A nanobody against a plant SCP domain-containing protein

The nanobody covers a patch of an SCP domain-containing protein from flowering plants: a strand and its largely hydrophobic following loop, a helix bearing both charges, and nearby histidine-containing loops.

Target: MDTSLLIRYQRDKKSCQFADMSSTKYGMNQLWASGIPVTPQAAVESWVEKKKYYNNVNNTCAPHHNCGVYKQVVWRNSTEVGCAQAKCSKDHVTLIICLYYPPGNVIGQKPY

Starting nanobody: EVQLVESGGGLVQAGGSLRLSCVASGITLSGLFLAWYRQPPGNERDWVATIRKTQIYYADSVKGRFTVSRDNAKNTLYLQMNSLEPEDTATYYCWDMLDRIWGQGTLVTVSS

Predicted complex (target, then binder):
């Protein structure tokens, strides 16, 4: 599980930035949380709430919503998940990253 | 199209009060990670307050003076600002942390 590597890499910087997803072999969900003590479980719960915008029949998402985070959480073929959190240089900002393996959101496939 | 539209800004005398509104369209605000930020002239955006479900958190600089509330039936987030000071002068933004959507901002000017 490589989430700790990504979080450790970000921990020493003043500006918590979203991790670059383009070269990882994992699916990745991120939450940049201001002012709230957020846990990975709370982040996952919030991503799952996007279900109400997702239509599985035709694999579509309501306009201007991000269903990819929901689809990754429930992705049937993703059998491993690891999450970590890091505090940013500002005391009230937390970055939550969850990695999924095998990655979900494969073009042309549905999560279930 | 998803939009967050702030309103209620204006010129107010020091010591006065003002209530800002953030009306969402194209998304439902209930149960989401929502925040108020402000950007003083010539400065970076600063976190003001966060609400998730029933949990509300404030920056130390506004505790006791600002109150966040939500009306789910109107899909609206509020910021009640009391005991305003000149350093509260800023453009105020609402922010949906999960969808990474900023509002357009509403200007508050506090005169001495």
């Amino acid at each position: 599980m490589d989430t700790s590597l990504l979080i450790r890499y970000q921990r020493d910087k003043k500006s918590c930035q979203f991790a670059d997803m383009s070269s990882t072999k994992y699916g990745m969900n991120q939450l940049w949380a201001s002012g709230i003590p957020v846990t990975p479980q709370a982040a996952v719960e919030s991503w799952v709430e996007k279900k109400k915008y997702y239509n599985n029949v035709n694999n579509t998402c309501a306009p201007h919503h991000n269903c990819g985070v929901y689809k990754q959480v429930v992705w049937r073929n993703s059998t491993e998940v690891g999450c970590a959190q890091a505090k940013c240089s500002k005391d009230h900002v937390t970055l939550i990253i969850c990695l999924y393996y095998p990655p979900g959101n494969v073009i042309g496939q549905k999560p279930y | 199209e998803v939009q967050l539209v702030e309103s209620g800004g204006g010129l107010v005398q020091a010591g006065g009060s003002l209530r800002l509104s953030c009306v969402a369209s194209g998304i439902t605000l209930s149960g989401l990670f929502l925040a108020w930020y402000r950007q003083p002239p010539g400065n970076e955006r600063d976190w003001v307050a966060t609400i998730r479900k029933t949990q509300i958190y404030y920056a130390d600089s506004v505790k006791g003076r600002f109150t966040v509330s939500r009306d789910n039936a109107k899909n609206t987030l509020y910021l009640q600002m009391n005991s305003l000071e000149p350093e509260d002068t800023a453009t105020y933004y609402c922010w949906d942390m999960l969808d990474r959507i900023w509002g357009q901002g509403t200007l508050v000017t506090v005169s001495s």

Numbering runs sequentially along each chain, not by an antibody scheme, and residues are the binder's unless marked as the target's. All structures and binding effects here are computed estimates that experiments would have to confirm. Each step makes several swaps in the template, the best design so far, which stays in place unless beaten.

1. I27M/F33M/Y57F. I27 rests on target H65, F33 on target L31, I36, V38 and S46, and Y57 along target G35, I36 and P37. With these swaps, the complex is predicted to hold about as before, so the template stays. F57 keeps the tyrosine's packing, suggesting the ring matters more than the hydroxyl. M27 only grazes the target, M33 retains just target L31, and R52 loses its salt bridge; why this costs so little is unclear.

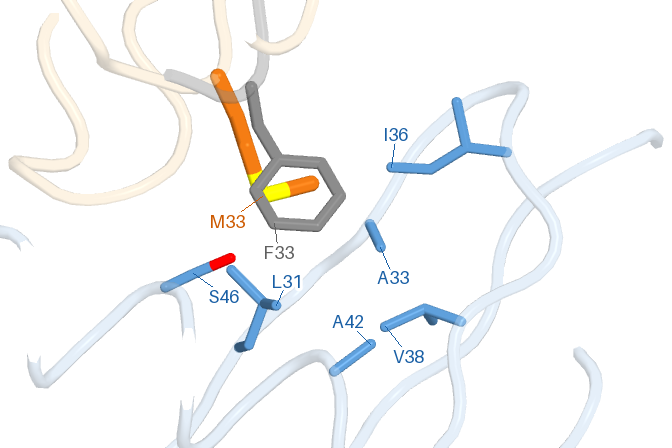
F33M beside target L31, I36, V38 and S46, with the old side chain gray, the new one orange and target residues blue. Each close-up shows one of several predicted models, with close polar atoms joined by dashes; the description keeps to bonds found in a majority of the models.

2. I27T/F33Y/R100N. I27 touches target H65, F33 covers the hydrophobic patch, and R100 lies against target F18. If the binder takes these on, its predicted engagement is severely impaired. No reliable pose emerges. One possible cause is pressing a tyrosine hydroxyl into nonpolar surroundings.

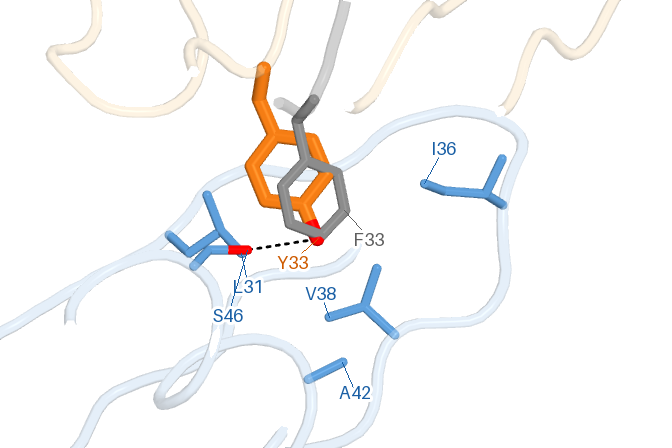
F33Y with target L31, I36, V38 and S46.

3. T50M/D99E/I101G. T50 hydrogen-bonds to the backbone of target S34 and touches target I36, D99 pairs with target K50, and I101 has no steady partner. Honestly, this mutant looks like a big step backward in the prediction. Its placement is uncertain, but methionine cannot supply threonine's hydrogen bond, and glycine may loosen CDR3.

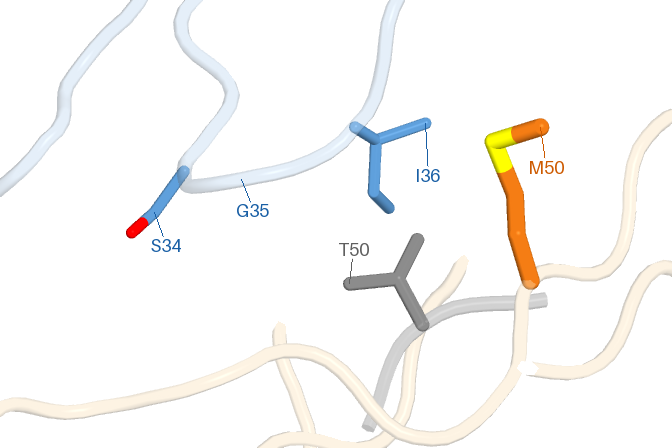
T50M with target S34, G35 and I36.

4. L32R/Q55E/I56T. Neither L32 nor I56 has a steady contact, and Q55 brushes target I36. Owing to these swaps, the modelled complex strengthens greatly, and this becomes the template. R32 sits near target K50, a like charge, while E55 and T56 add no contacts, so the new side chains hardly explain the gain. I27 stops packing on target H65, but L98 now reaches target W47 and K50, perhaps reflecting better seating against the helix.

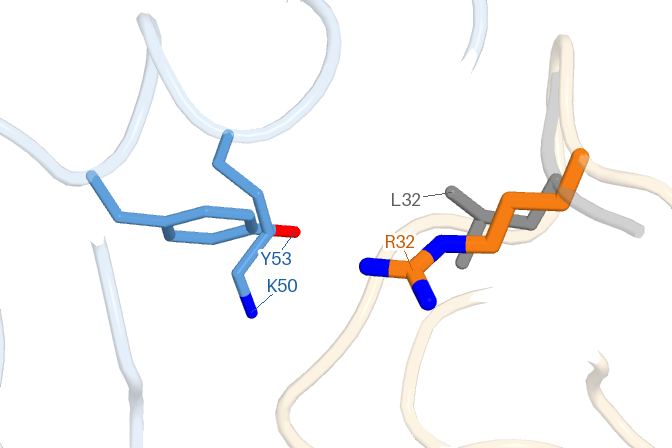
L32R with target K50 and Y53.

5. R32I/R52K/Y57F. R32 neighbors target K50, R52 forms a salt bridge with target E45, and Y57 lines the target loop. With these, engagement will likely be much impaired. I32 skims target E49, K52 and F57 pack only on target I36, and both 52 and K53 lose their bridges to target E45. Since Y57F was tolerated in step 1, suspicion falls more on the other swaps.

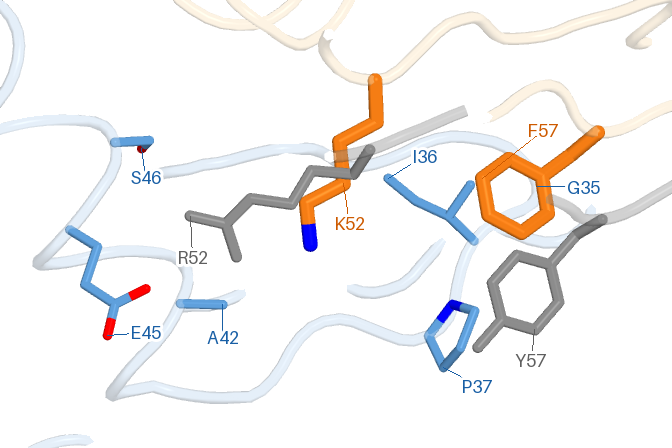
Y57F and R52K with target G35, I36, P37 and E45.

6. S30G/R52P/Y57L. S30 grazes target E49, R52 pairs with target E45, and Y57 covers target G35 to P37. The mutant looks far worse computationally. It finds no dependable pose; proline removes a charge and may distort CDR2, while leucine lacks the ring's flat face.

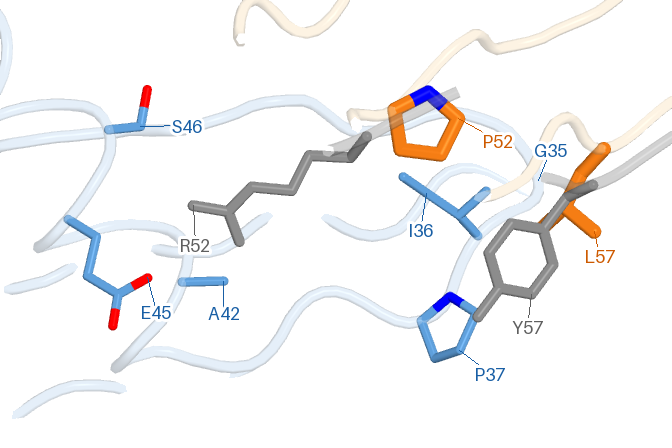
Y57L and R52P with target G35, I36, P37 and E45.

7. T28N/T54D/M97S. T28 makes a backbone hydrogen bond to target Y53, T54 has no steady contact, and M97 lies on target A33 and S34. Owing to these swaps, the complex is predicted to strengthen, and the design becomes the template. N28 only brushes the target and D54 stays free, but S97 packs on target L31 and hydrogen-bonds to the backbone of target W32. A small polar residue plausibly lets the strand come closer. V2, Y37 and R45 also gain contacts, with target H65, W32 and K90 respectively.

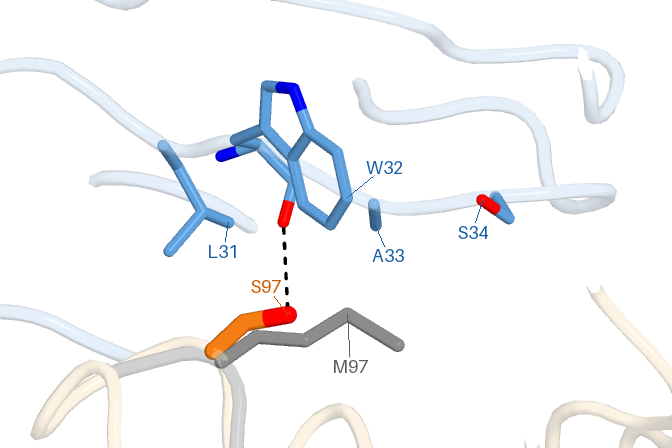
M97S with target L31, W32, A33 and S34.

8. R32N/L98T/R100P. R32 is near target K50, L98 packs on target S46, W47 and K50, and R100 on target F18. If the binder adopts these, expect sharply impaired engagement. N32 hydrogen-bonds to target K50 and P100 still meets target F18, but T98 hardly touches anything, probably being too short. R52 trades target E45 for E49, and V2 and G26 release target H65.

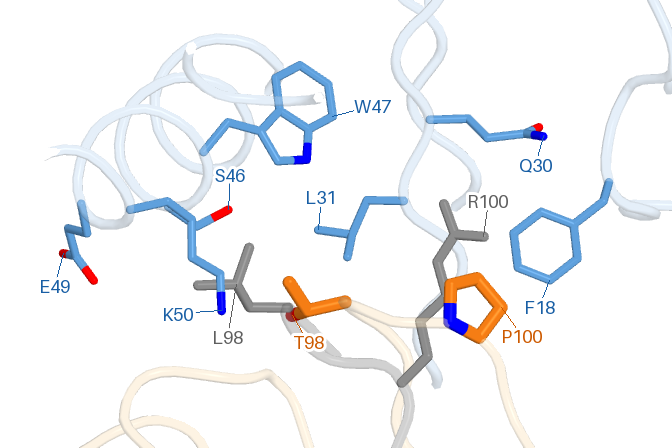
L98T and R100P with target F18, S46, W47 and K50.

9. R32L/E55Q/S97M. R32 neighbors target K50, E55 brushes target I36, and S97 bonds to the target strand. Restoring these starting residues looks like a large predicted setback. L32 has no steady partner, Q55 changes little, and M97 returns to target A33 and S34. Y37, R45 and W47 lose contacts, consistent with methionine holding the framework away.

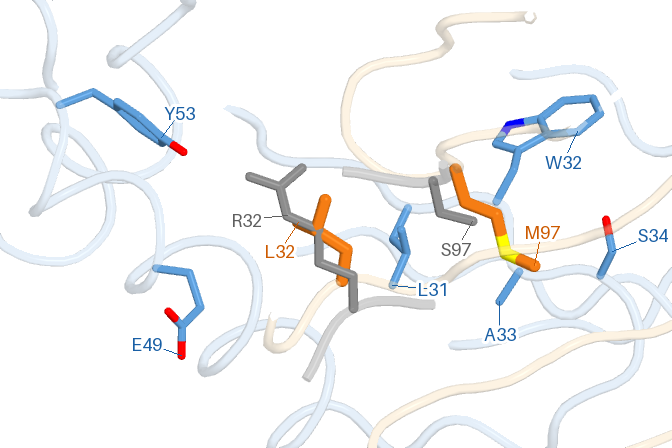
S97M and R32L with target L31, W32, A33, S34 and E49.

10. R52Y/L98T/R100E. R52 meets target A42 and E45, L98 the target helix, and R100 target F18. With these swaps, the computed complex weakens markedly. Y52 offers target E45 a hydrogen bond in place of a salt bridge, T98 retains only target K50, and E100 leaves target F18. Lost packing and charge pairing probably both contribute.

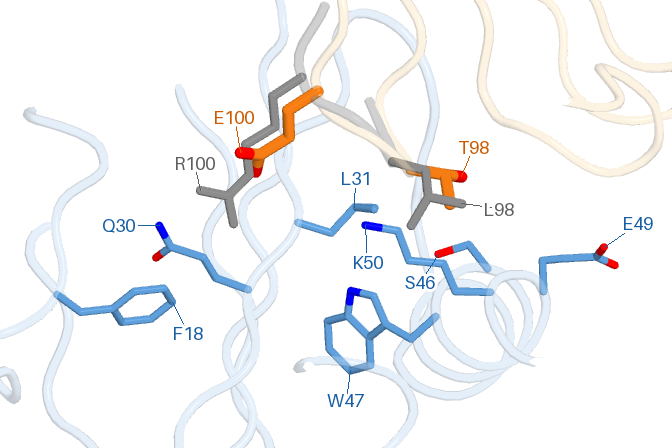
L98T and R100E with target F18, Q30, S46, W47 and K50.

11. R32Y/K53V/S97A. R32 sits by target K50, K53 pairs with target E45, and S97 bonds to target W32. If the binder takes these on, engagement will likely suffer badly. The model cannot place it confidently; valine cannot form the salt bridge, and alanine lacks the hydroxyl.

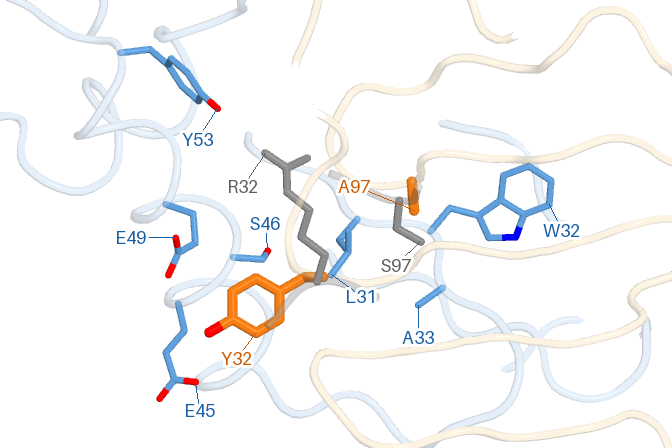
R32Y and S97A with target L31, W32, E49 and Y53.

12. N28V/T50K/R100K. N28 skims target K52 and Y53, T50 bonds to target S34, and R100 rests on target F18. This mutant looks much worse in the prediction. No convincing pose results. Lysine, like methionine earlier, may be too long for position 50.

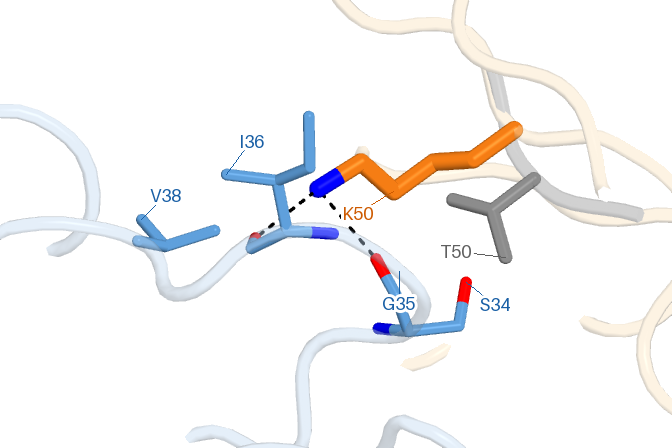
T50K with target S34, G35 and I36.

13. R32E/T50N/L98I. R32 is close to target K50, T50 touches target S34 and I36, and L98 lies against the helix. Owing to these swaps, the modelled complex weakens greatly. E32 hydrogen-bonds to target S46 but approaches the acidic target E49. N50 keeps the hydrogen bond without the packing, and I98 only grazes the helix, suggesting that leucine's shape matters as well as its hydrophobicity.

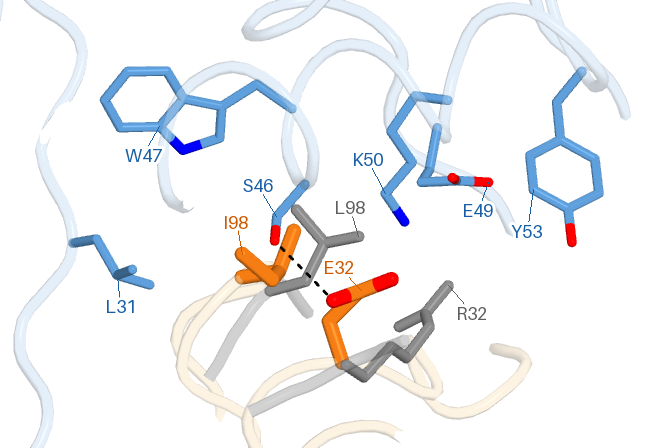
L98I and R32E with target S46, W47, E49 and K50.

14. G26F/I27V/S97V. G26's backbone bonds to target H65, I27 brushes target Y53 and H65, and S97 meets target L31 and W32. With these, predicted engagement is heavily impaired. F26 keeps its bond, and it and V27 pack on target H64 and H65 respectively. V97 still touches target L31 but cannot make serine's hydrogen bond, a loss the added packing apparently fails to offset.

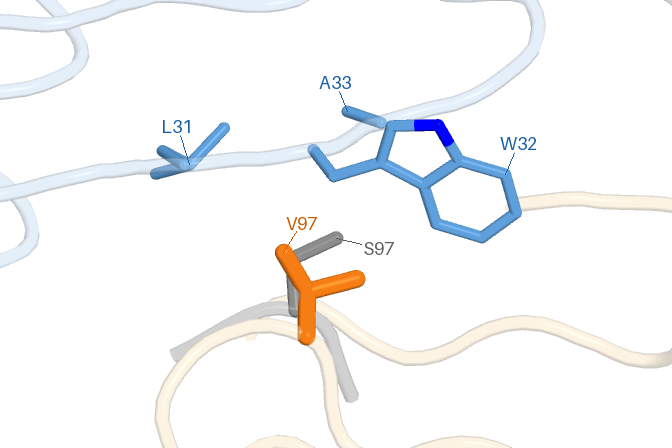
S97V with target L31, W32 and A33.

15. G26V/K53D/S97R. G26 bonds to target H65, K53 to target E45, and S97 to target W32. The mutant looks like a major predicted decline. Its pose is unresolved, though aspartate could repel target E45 and arginine may crowd the strand.

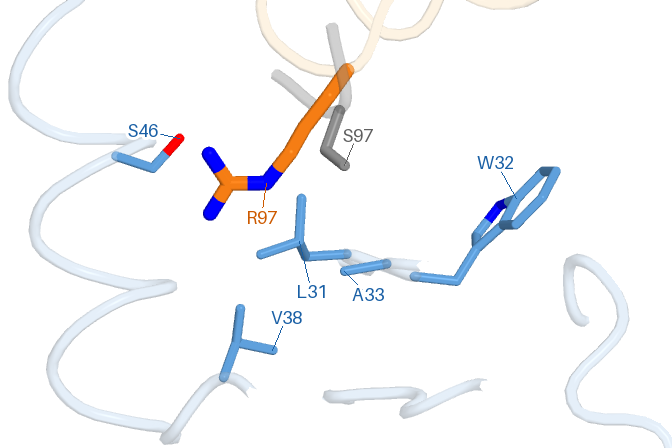
S97R with target L31, W32 and A33.

16. I27P/Y57I/L98I. I27 lightly touches target Y53 and H65, Y57 spans target G35 to P37, and L98 meets target S46, W47 and K50. With these swaps, the complex is expected to weaken considerably. P27 packs on target H65, but I57 loses target P37, I98 keeps only target S46, and R52's salt bridge goes. Isoleucine seems to cover too little at either site.

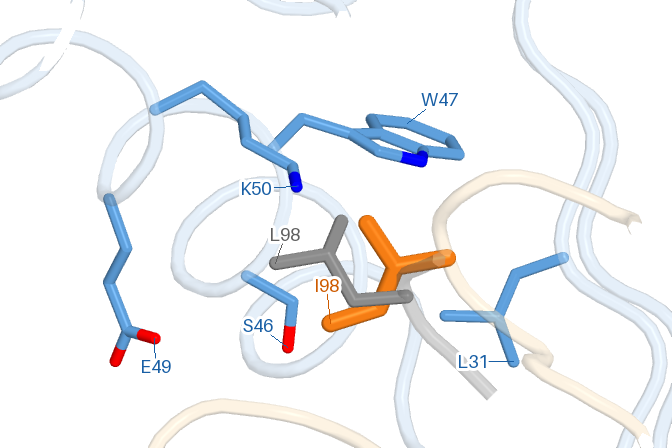
L98I with target S46, W47 and K50.

17. N28Y/F33V/Y57N. N28 grazes target K52 and Y53, F33 covers target L31, I36, V38, A42 and S46, and Y57 lines the loop. If the binder takes these on, engagement will likely be far poorer. Y28 gains a backbone hydrogen bond to target Y53, but V33 merely brushes target A33, N57 holds only target G35, and S97 loses its hydrogen bond. Removing both rings probably leaves the hydrophobic surface poorly covered.

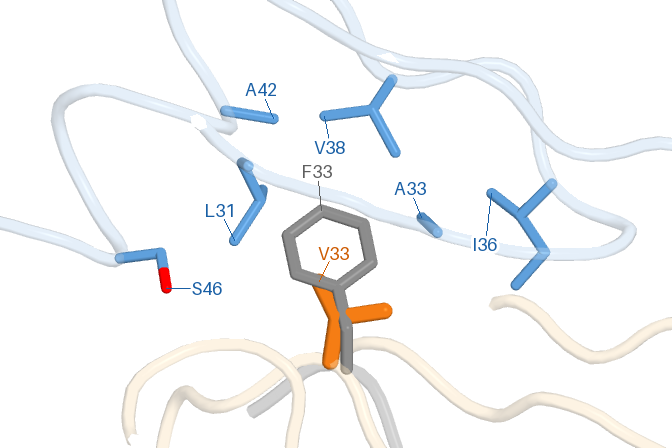
F33V with target L31, A33, I36, V38 and S46.

The best design comes from step 7. It carries T28N/L32R/T54D/Q55E/I56T/M97S and is predicted to bind far better than the start, with a confidently modelled interface.

Final nanobody: EVQLVESGGGLVQAGGSLRLSCVASGINLSGRFLAWYRQPPGNERDWVATIRKDETYYADSVKGRFTVSRDNAKNTLYLQMNSLEPEDTATYYCWDSLDRIWGQGTLVTVSS

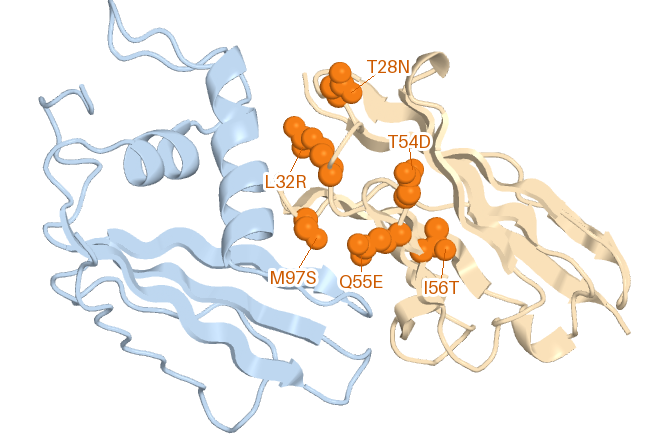
The final complex, with the target pale blue, the binder pale orange and side chains that differ from the start as orange spheres.

Since swaps always came in groups, individual preferences remain inferences. The predictions favor broad hydrophobic cover of the target's strand and loop: phenylalanine, or possibly methionine, at 33, an aromatic ring at 57, and W95, Y37 and W47 alongside. They also favor small hydroxyl side chains at 50 and 97, bonding to the backbone of target S34 and W32.

On the helix, they favor leucine at 98, R52 and K53 facing target E45, and D99 facing target K50. Arginine at 32 belongs to the best designs, though its contacts do not say why. At the edges, G26 holds target H65, R100 rests on target F18, and R45 and D46 meet target K90. The predictions argue against long side chains at 50 or 97, β-branched ones at 98, small ones at 33 or 57, and giving up the positive charges opposite target E45.